User: The target is a bacterial protein containing a D-isomer specific 2-hydroxyacid dehydrogenase catalytic domain, possibly just one domain of it: MARYKVIVSDYDYADLEIEREILQRIGAELIPTQCKTEEEVIRVAEDADAILNQYAPISREVIASLKGCKAIGRYGIGVDTIDVKAATERGIAVVNVPSYCKDEVSDHTLIR

The starting design is a 63-residue minibinder: PSEEEIRELVRRGLASGKAFIVANISSERARRIWEALAREYNRPFFVVDSPEDSIRVIAAILQ

The predicted pose of the binder on its target:
Amino acid sequence: MARYKVIVSDYDYADLEIEREILQRIGAELIPTQCKTEEEVIRVAEDADAILNQYAPISREVIASLKGCKAIGRYGIGVDTIDVKAATERGIAVVNVPSYCKDEVSDHTLIR
Amino acid sequence: PSEEEIRELVRRGLASGKAFIVANISSERARRIWEALAREYNRPFFVVDSPEDSIRVIAAILQ
């Protein structure tokens, strides 16, 4: 059994091999998913030790469902998917994970 | 930062009870957003240089 479970709620990268390599060193299993809704996130992440998130909602309801999560990483510049107040109340660290994509403004496609 | 520096940053953050940690390889906008969040919630704020470092931070938090 893996020592830790890290759920990826959603991602639009070709692979997660860099994340997997780093996490494997501490016995963490990286489990990629592609959730779109709160219900889907709850279903896959309830027993996660950490979550990596890009766009799926990490709402107050999702955070309330987490049994032992210690950290939520958010891909990209902002943090708008994550209810930071709820995470803070639960003692969950929130970590920015910059995109491996060289063009971080690609999320908008229309550059201003 | 080295793996040892990352572990020390996490140790200090966890000793405070909670940690916000920022990796900023691309923009001052991301740094400003995450720094403001850390200030708003009165949490430690750290900067790392790469996405790999952010994952190493998460790994250190789990250990």

Where does it sit?

Model: Binder helix 3 lies along a largely hydrophobic surface that includes target I22, I26, L52, A71 and V97. Helix 2 covers target I77, V79 and V84, and both helices reach the target's V94–V97 strand. Nothing is measured in a lab: the structures and each mutation's effect are computed. Each round mutates the best design so far and is compared with it.

User: What does I55L do in helix 3?

Model: Predicted binding stays about the same, so isoleucine remains. Leucine keeps target E19, I22, L52 and V97 but loses L23. This patch seems to accept either hydrophobic shape.

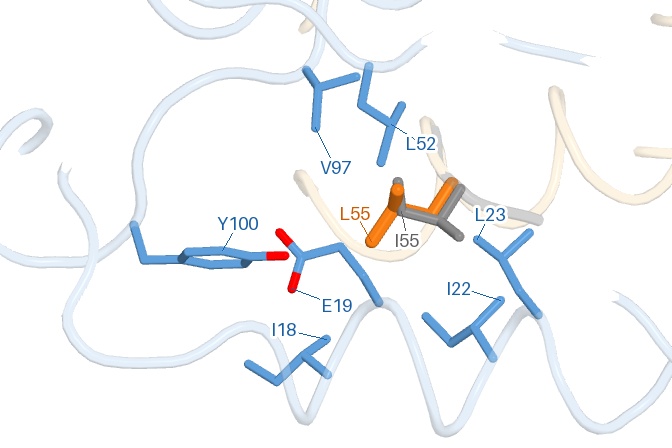
Binder I55L near target I22, L23, L52 and V97, with the old side chain gray, the new one orange and target residues blue. The close-ups each come from a single predicted structure, whose polar contacts are dashed; the text goes by what most predictions agree on, which may be fewer bonds.

User: And I58T, one turn along?

Model: That is expected to be a far weaker binder and is dropped. Isoleucine rests on target A71 and V95, whereas the smaller, more polar threonine touches L52. The binder shifts, and its A30 and W34 lose contacts with target I77 and R74, suggesting that I58 helps seat both helices.

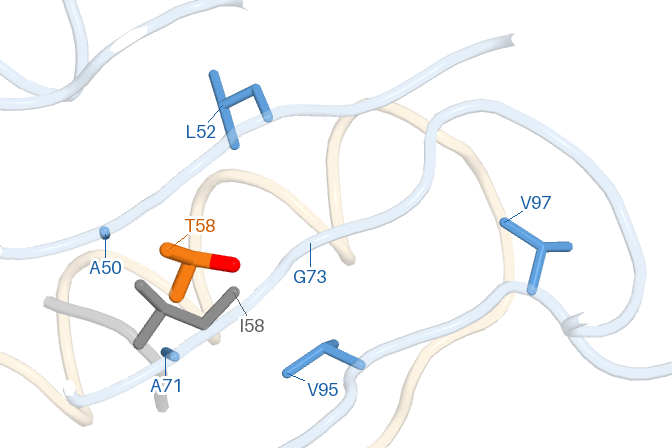
Binder I58T with target L52, A71 and V95.

User: What about S54V in the same helix?

Model: A weaker binder is expected, so serine stays. It hydrogen-bonds to the backbone of target N96 and touches V97. Valine contacts target G73, V95 and N96, but has no hydroxyl to make that bond, and the binder moves.

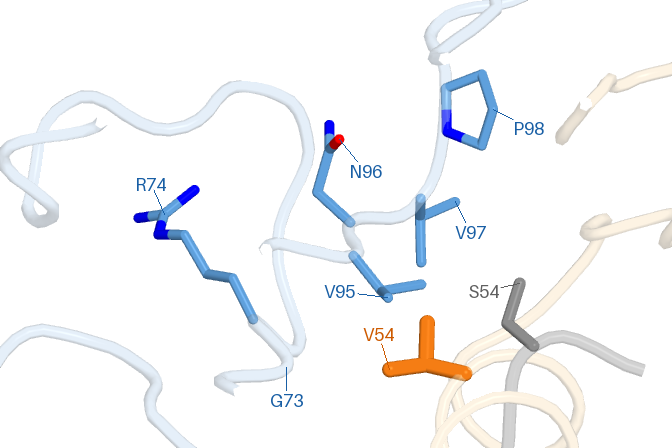
Binder S54V with target G73, V95, N96 and V97.

User: How does S54P fare?

Model: It too is expected to be a weaker binder and is set aside. Proline keeps the contact with target V97 but gives up the hydrogen bond. Nearby, binder P51 loses target P98, and binder E52 loses target I18.

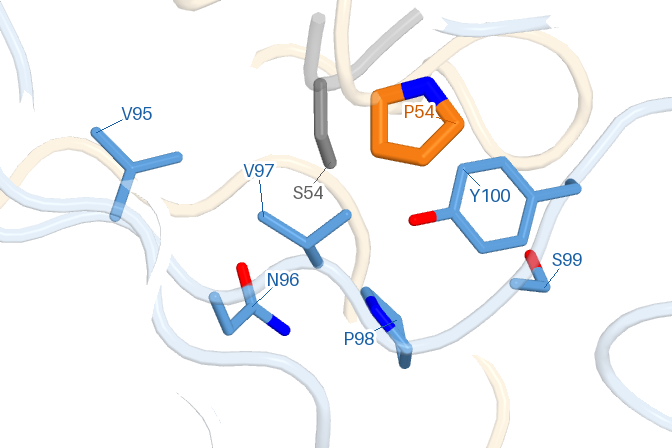
Binder S54P with target N96, V97 and P98.

User: And S54N?

Model: The expectation is a far weaker binder, so it is discarded. Asparagine does bond to the backbone of target N96, but loses V97, while binder W34 loses target R74 and G78. Taken together, the three replacements suggest that serine's small size matters as well as its hydrogen bond.

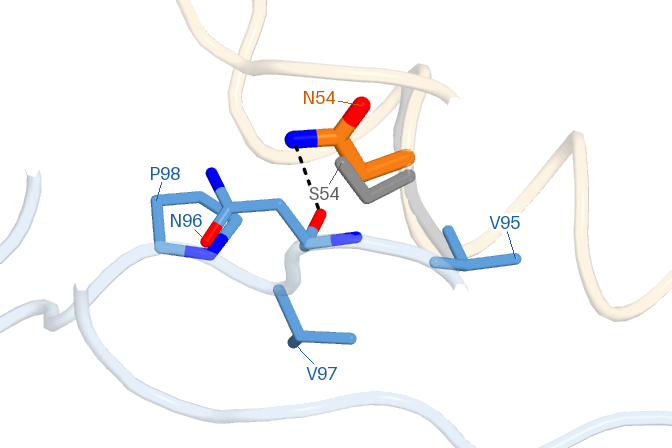
Binder S54N with target V95, N96 and V97.

User: What happens with I25A, in a binder loop?

Model: This is expected to be a stronger binder and becomes the best design so far. Neither side chain touches the target consistently, so the contacts don't explain the gain.

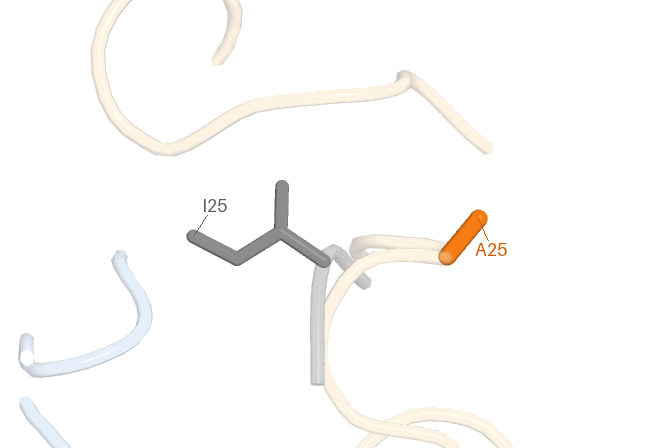
Binder I25A, with the old binder laid onto the new pose and no target residue near enough to draw.

User: What does I58D do?

Model: It is expected to make a far weaker binder, and isoleucine stays. No reliable pose emerges, so aspartate's contacts are unknown. A charge is probably costly against nonpolar target A71 and V95, which fits the result for polar threonine.

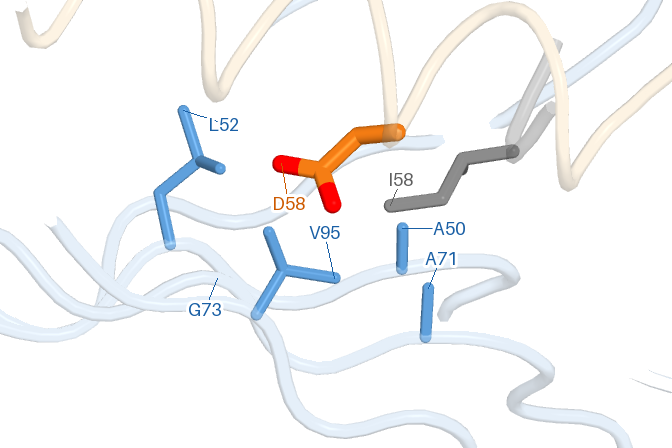
Binder I58D with target L52, A71 and V95.

User: How about I61E, near the end of helix 3?

Model: A weaker binder is expected, and the mutation is dropped. Isoleucine touches target K70 and A71, while glutamate retains only K70. Any attraction to the lysine apparently fails to repay the lost hydrophobic contact.

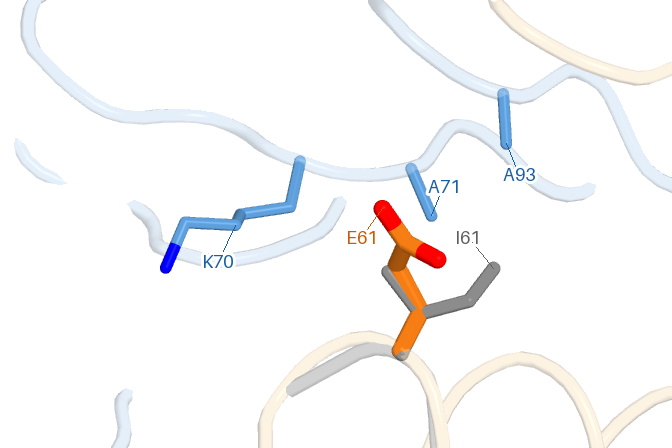
Binder I61E with target K70 and A71.

User: And A19G, in the loop before the binder's strand?

Model: Here a far weaker binder is expected, so alanine stays. It touches target T88 and I92, whereas glycine finds no lasting contact. The pose shifts, and binder F20 and V22 lose their backbone hydrogen bonds to target V94. That lost strand pairing may account for the decline.

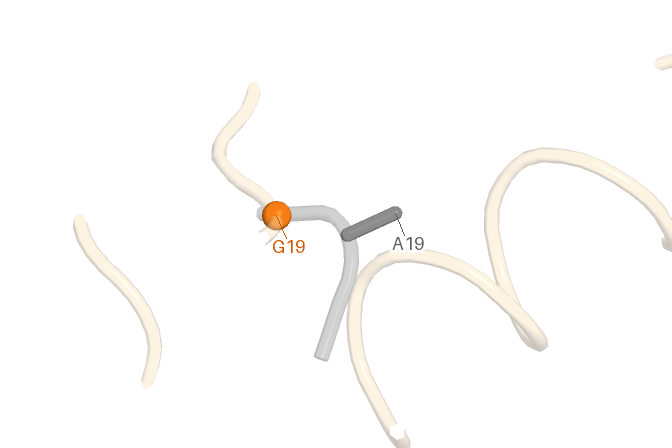
Binder A19G, with the old binder laid onto the new pose and no target residue within drawing range.

User: What does Y41L do in helix 2?

Model: It yields what is expected to be a stronger binder, and joins I25A in the best design so far. Both side chains rest on target V84 and K85, and elsewhere binder W34 loses target G78. The compact leucine may fit better against the valine and the lysine's carbon chain, though the contacts don't establish why.

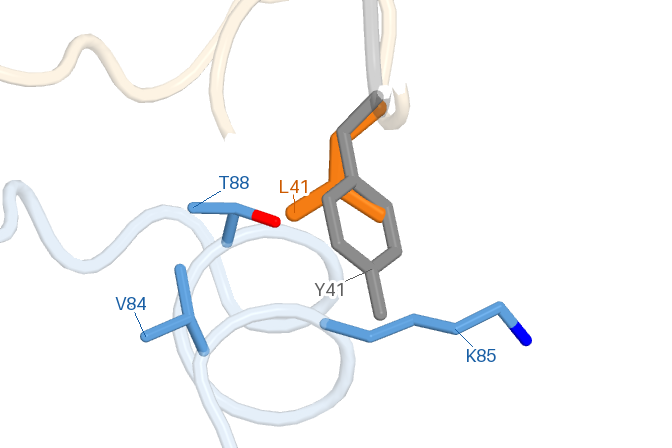
Binder Y41L with target V84, K85 and T88.

User: What about V57L in helix 3?

Model: It is expected to be a far weaker binder and is not kept. Both residues only graze target V95, so the contacts offer little explanation. The longer leucine might disturb the binder's own packing.

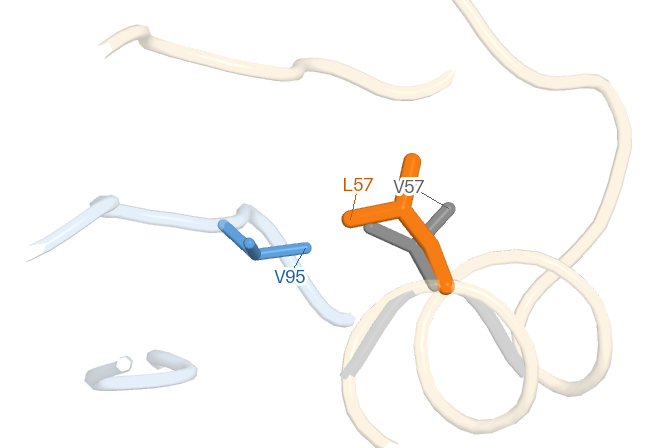
Binder V57L with target V95.

User: What does A19G do now that L41 is present?

Model: This time a stronger binder is expected, and G19 enters the best design so far. Alanine's contacts with target T88, G91 and I92 give way to a backbone hydrogen bond with T88. Binder I21 gains target V84, and binder S27 gains target P98. Glycine's flexibility may let the loop settle closer. Only Y41L separates the two attempts, so the predicted effect appears to depend on that background.

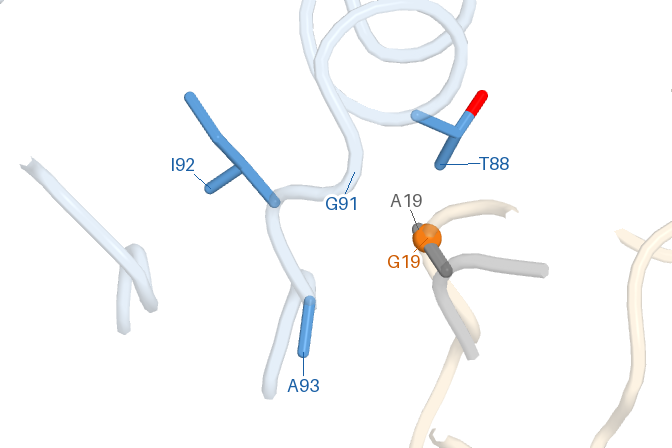
Binder A19G with target T88, G91 and I92.

User: And A30V in helix 2?

Model: The result is expected to be a weaker binder, so alanine remains. Valine keeps target I77 and adds N96, but binder S27 loses target P98. Despite the added contact, the branched side chain may crowd this spot.

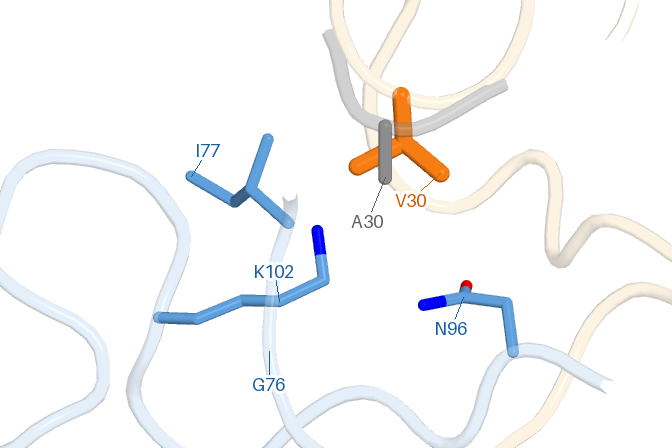
Binder A30V with target I77 and N96.

User: How does its neighbor respond to R29Y?

Model: Expected binding is essentially unchanged, and arginine stays. Tyrosine lies against target I77 as arginine does, so the positive charge seems dispensable.

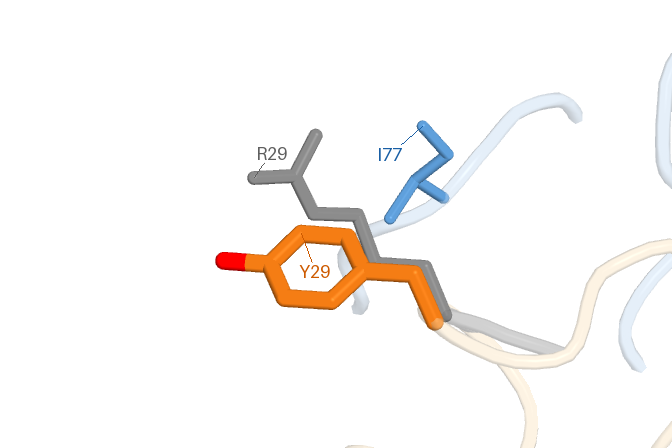
Binder R29Y with target I77.

User: What about I61F?

Model: A far weaker binder is expected, and it is rejected. Phenylalanine leaves target K70 and A71 for A93, and binder L62 loses target A50. Hydrophobicity alone seems insufficient: both this ring and glutamate lose the A71 contact that isoleucine makes.

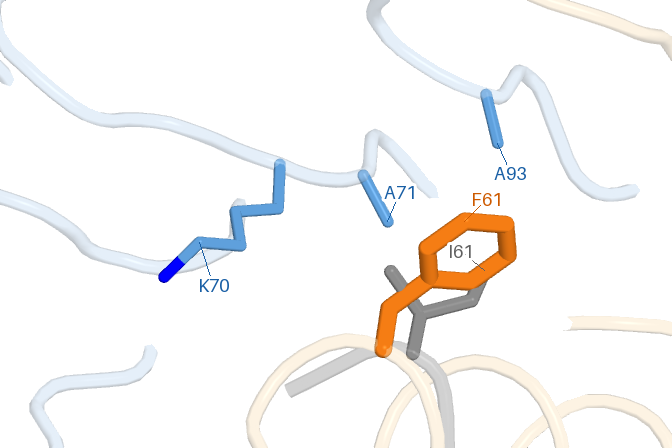
Binder I61F with target K70, A71 and A93.

User: And R43V, in the loop after helix 2?

Model: Predicted strength hardly moves, so arginine is retained. Valine still touches target T88 but loses the hydrogen bond to it, suggesting that this bond adds little.

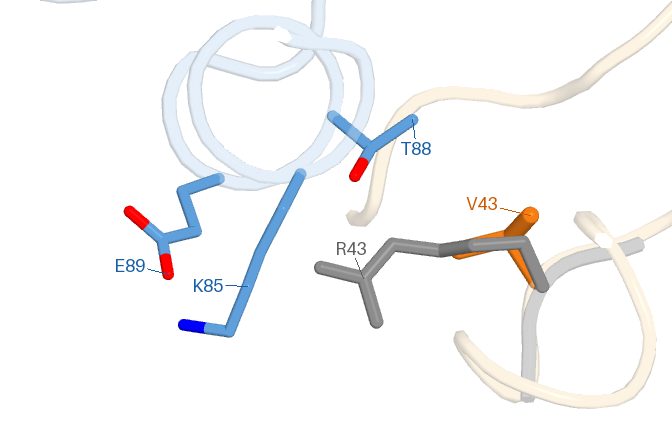
Binder R43V with target K85, T88 and E89.

User: What does R29I do?

Model: It is expected to bind about as well and is not adopted. Isoleucine also rests on target I77, and binder W34 regains target G78. Arginine, tyrosine and isoleucine may all simply supply enough carbon surface here.

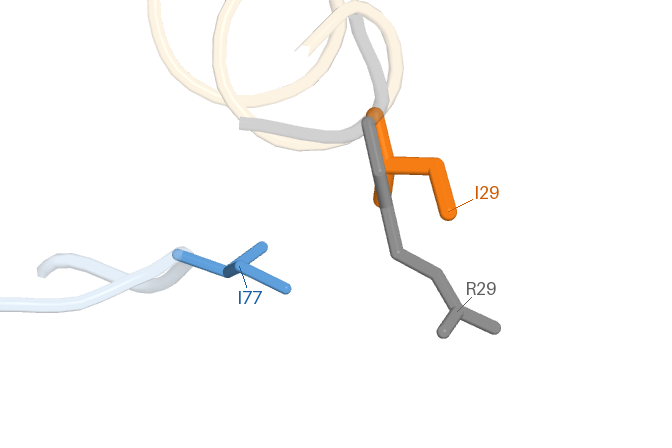
Binder R29I with target I77.

User: Which design comes out best overall?

Model: The one carrying A19G, I25A and Y41L. It is expected to be a far stronger binder than the start, and its predicted interface is confident: PSEEEIRELVRRGLASGKGFIVANASSERARRIWEALARELNRPFFVVDSPEDSIRVIAAILQ

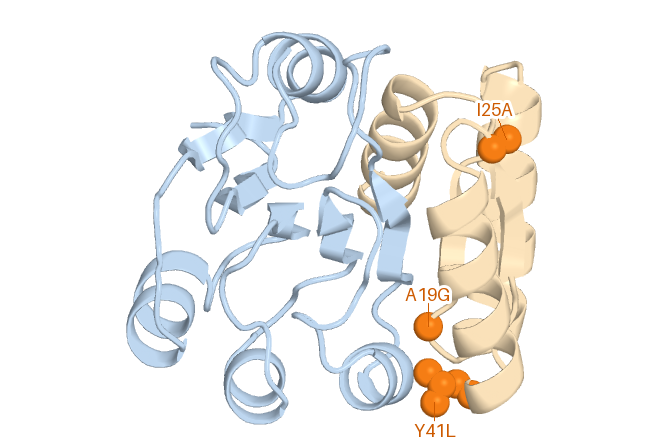
The final complex, with the target pale blue, the binder pale orange and side chains that differ from the start as orange spheres.

User: What does this target want from a binder?

Model: The predictions favor two helices with hydrophobic contact faces, plus backbone pairing of binder F20 and V22 with target V94 and of binder V22 with target N96.

In helix 3, they favor isoleucine at 58 against target A71 and V95, and at 61 against target K70 and A71. Position 55 takes isoleucine or leucine, while 54 prefers a small serine bonding to the target's N96 backbone. In helix 2, they favor alanine at 30 and leucine at 41. Binder W34, L37 and L62 also sit in the interface, though none is tested by mutation.

In the loops, alanine is favored at 25, and glycine at 19 only once L41 is present. Positions 29 and 43 tolerate the replacements tried. The predictions argue against polar or charged residues at 58, glutamate or phenylalanine at 61, and larger side chains at 30, 54 and 57.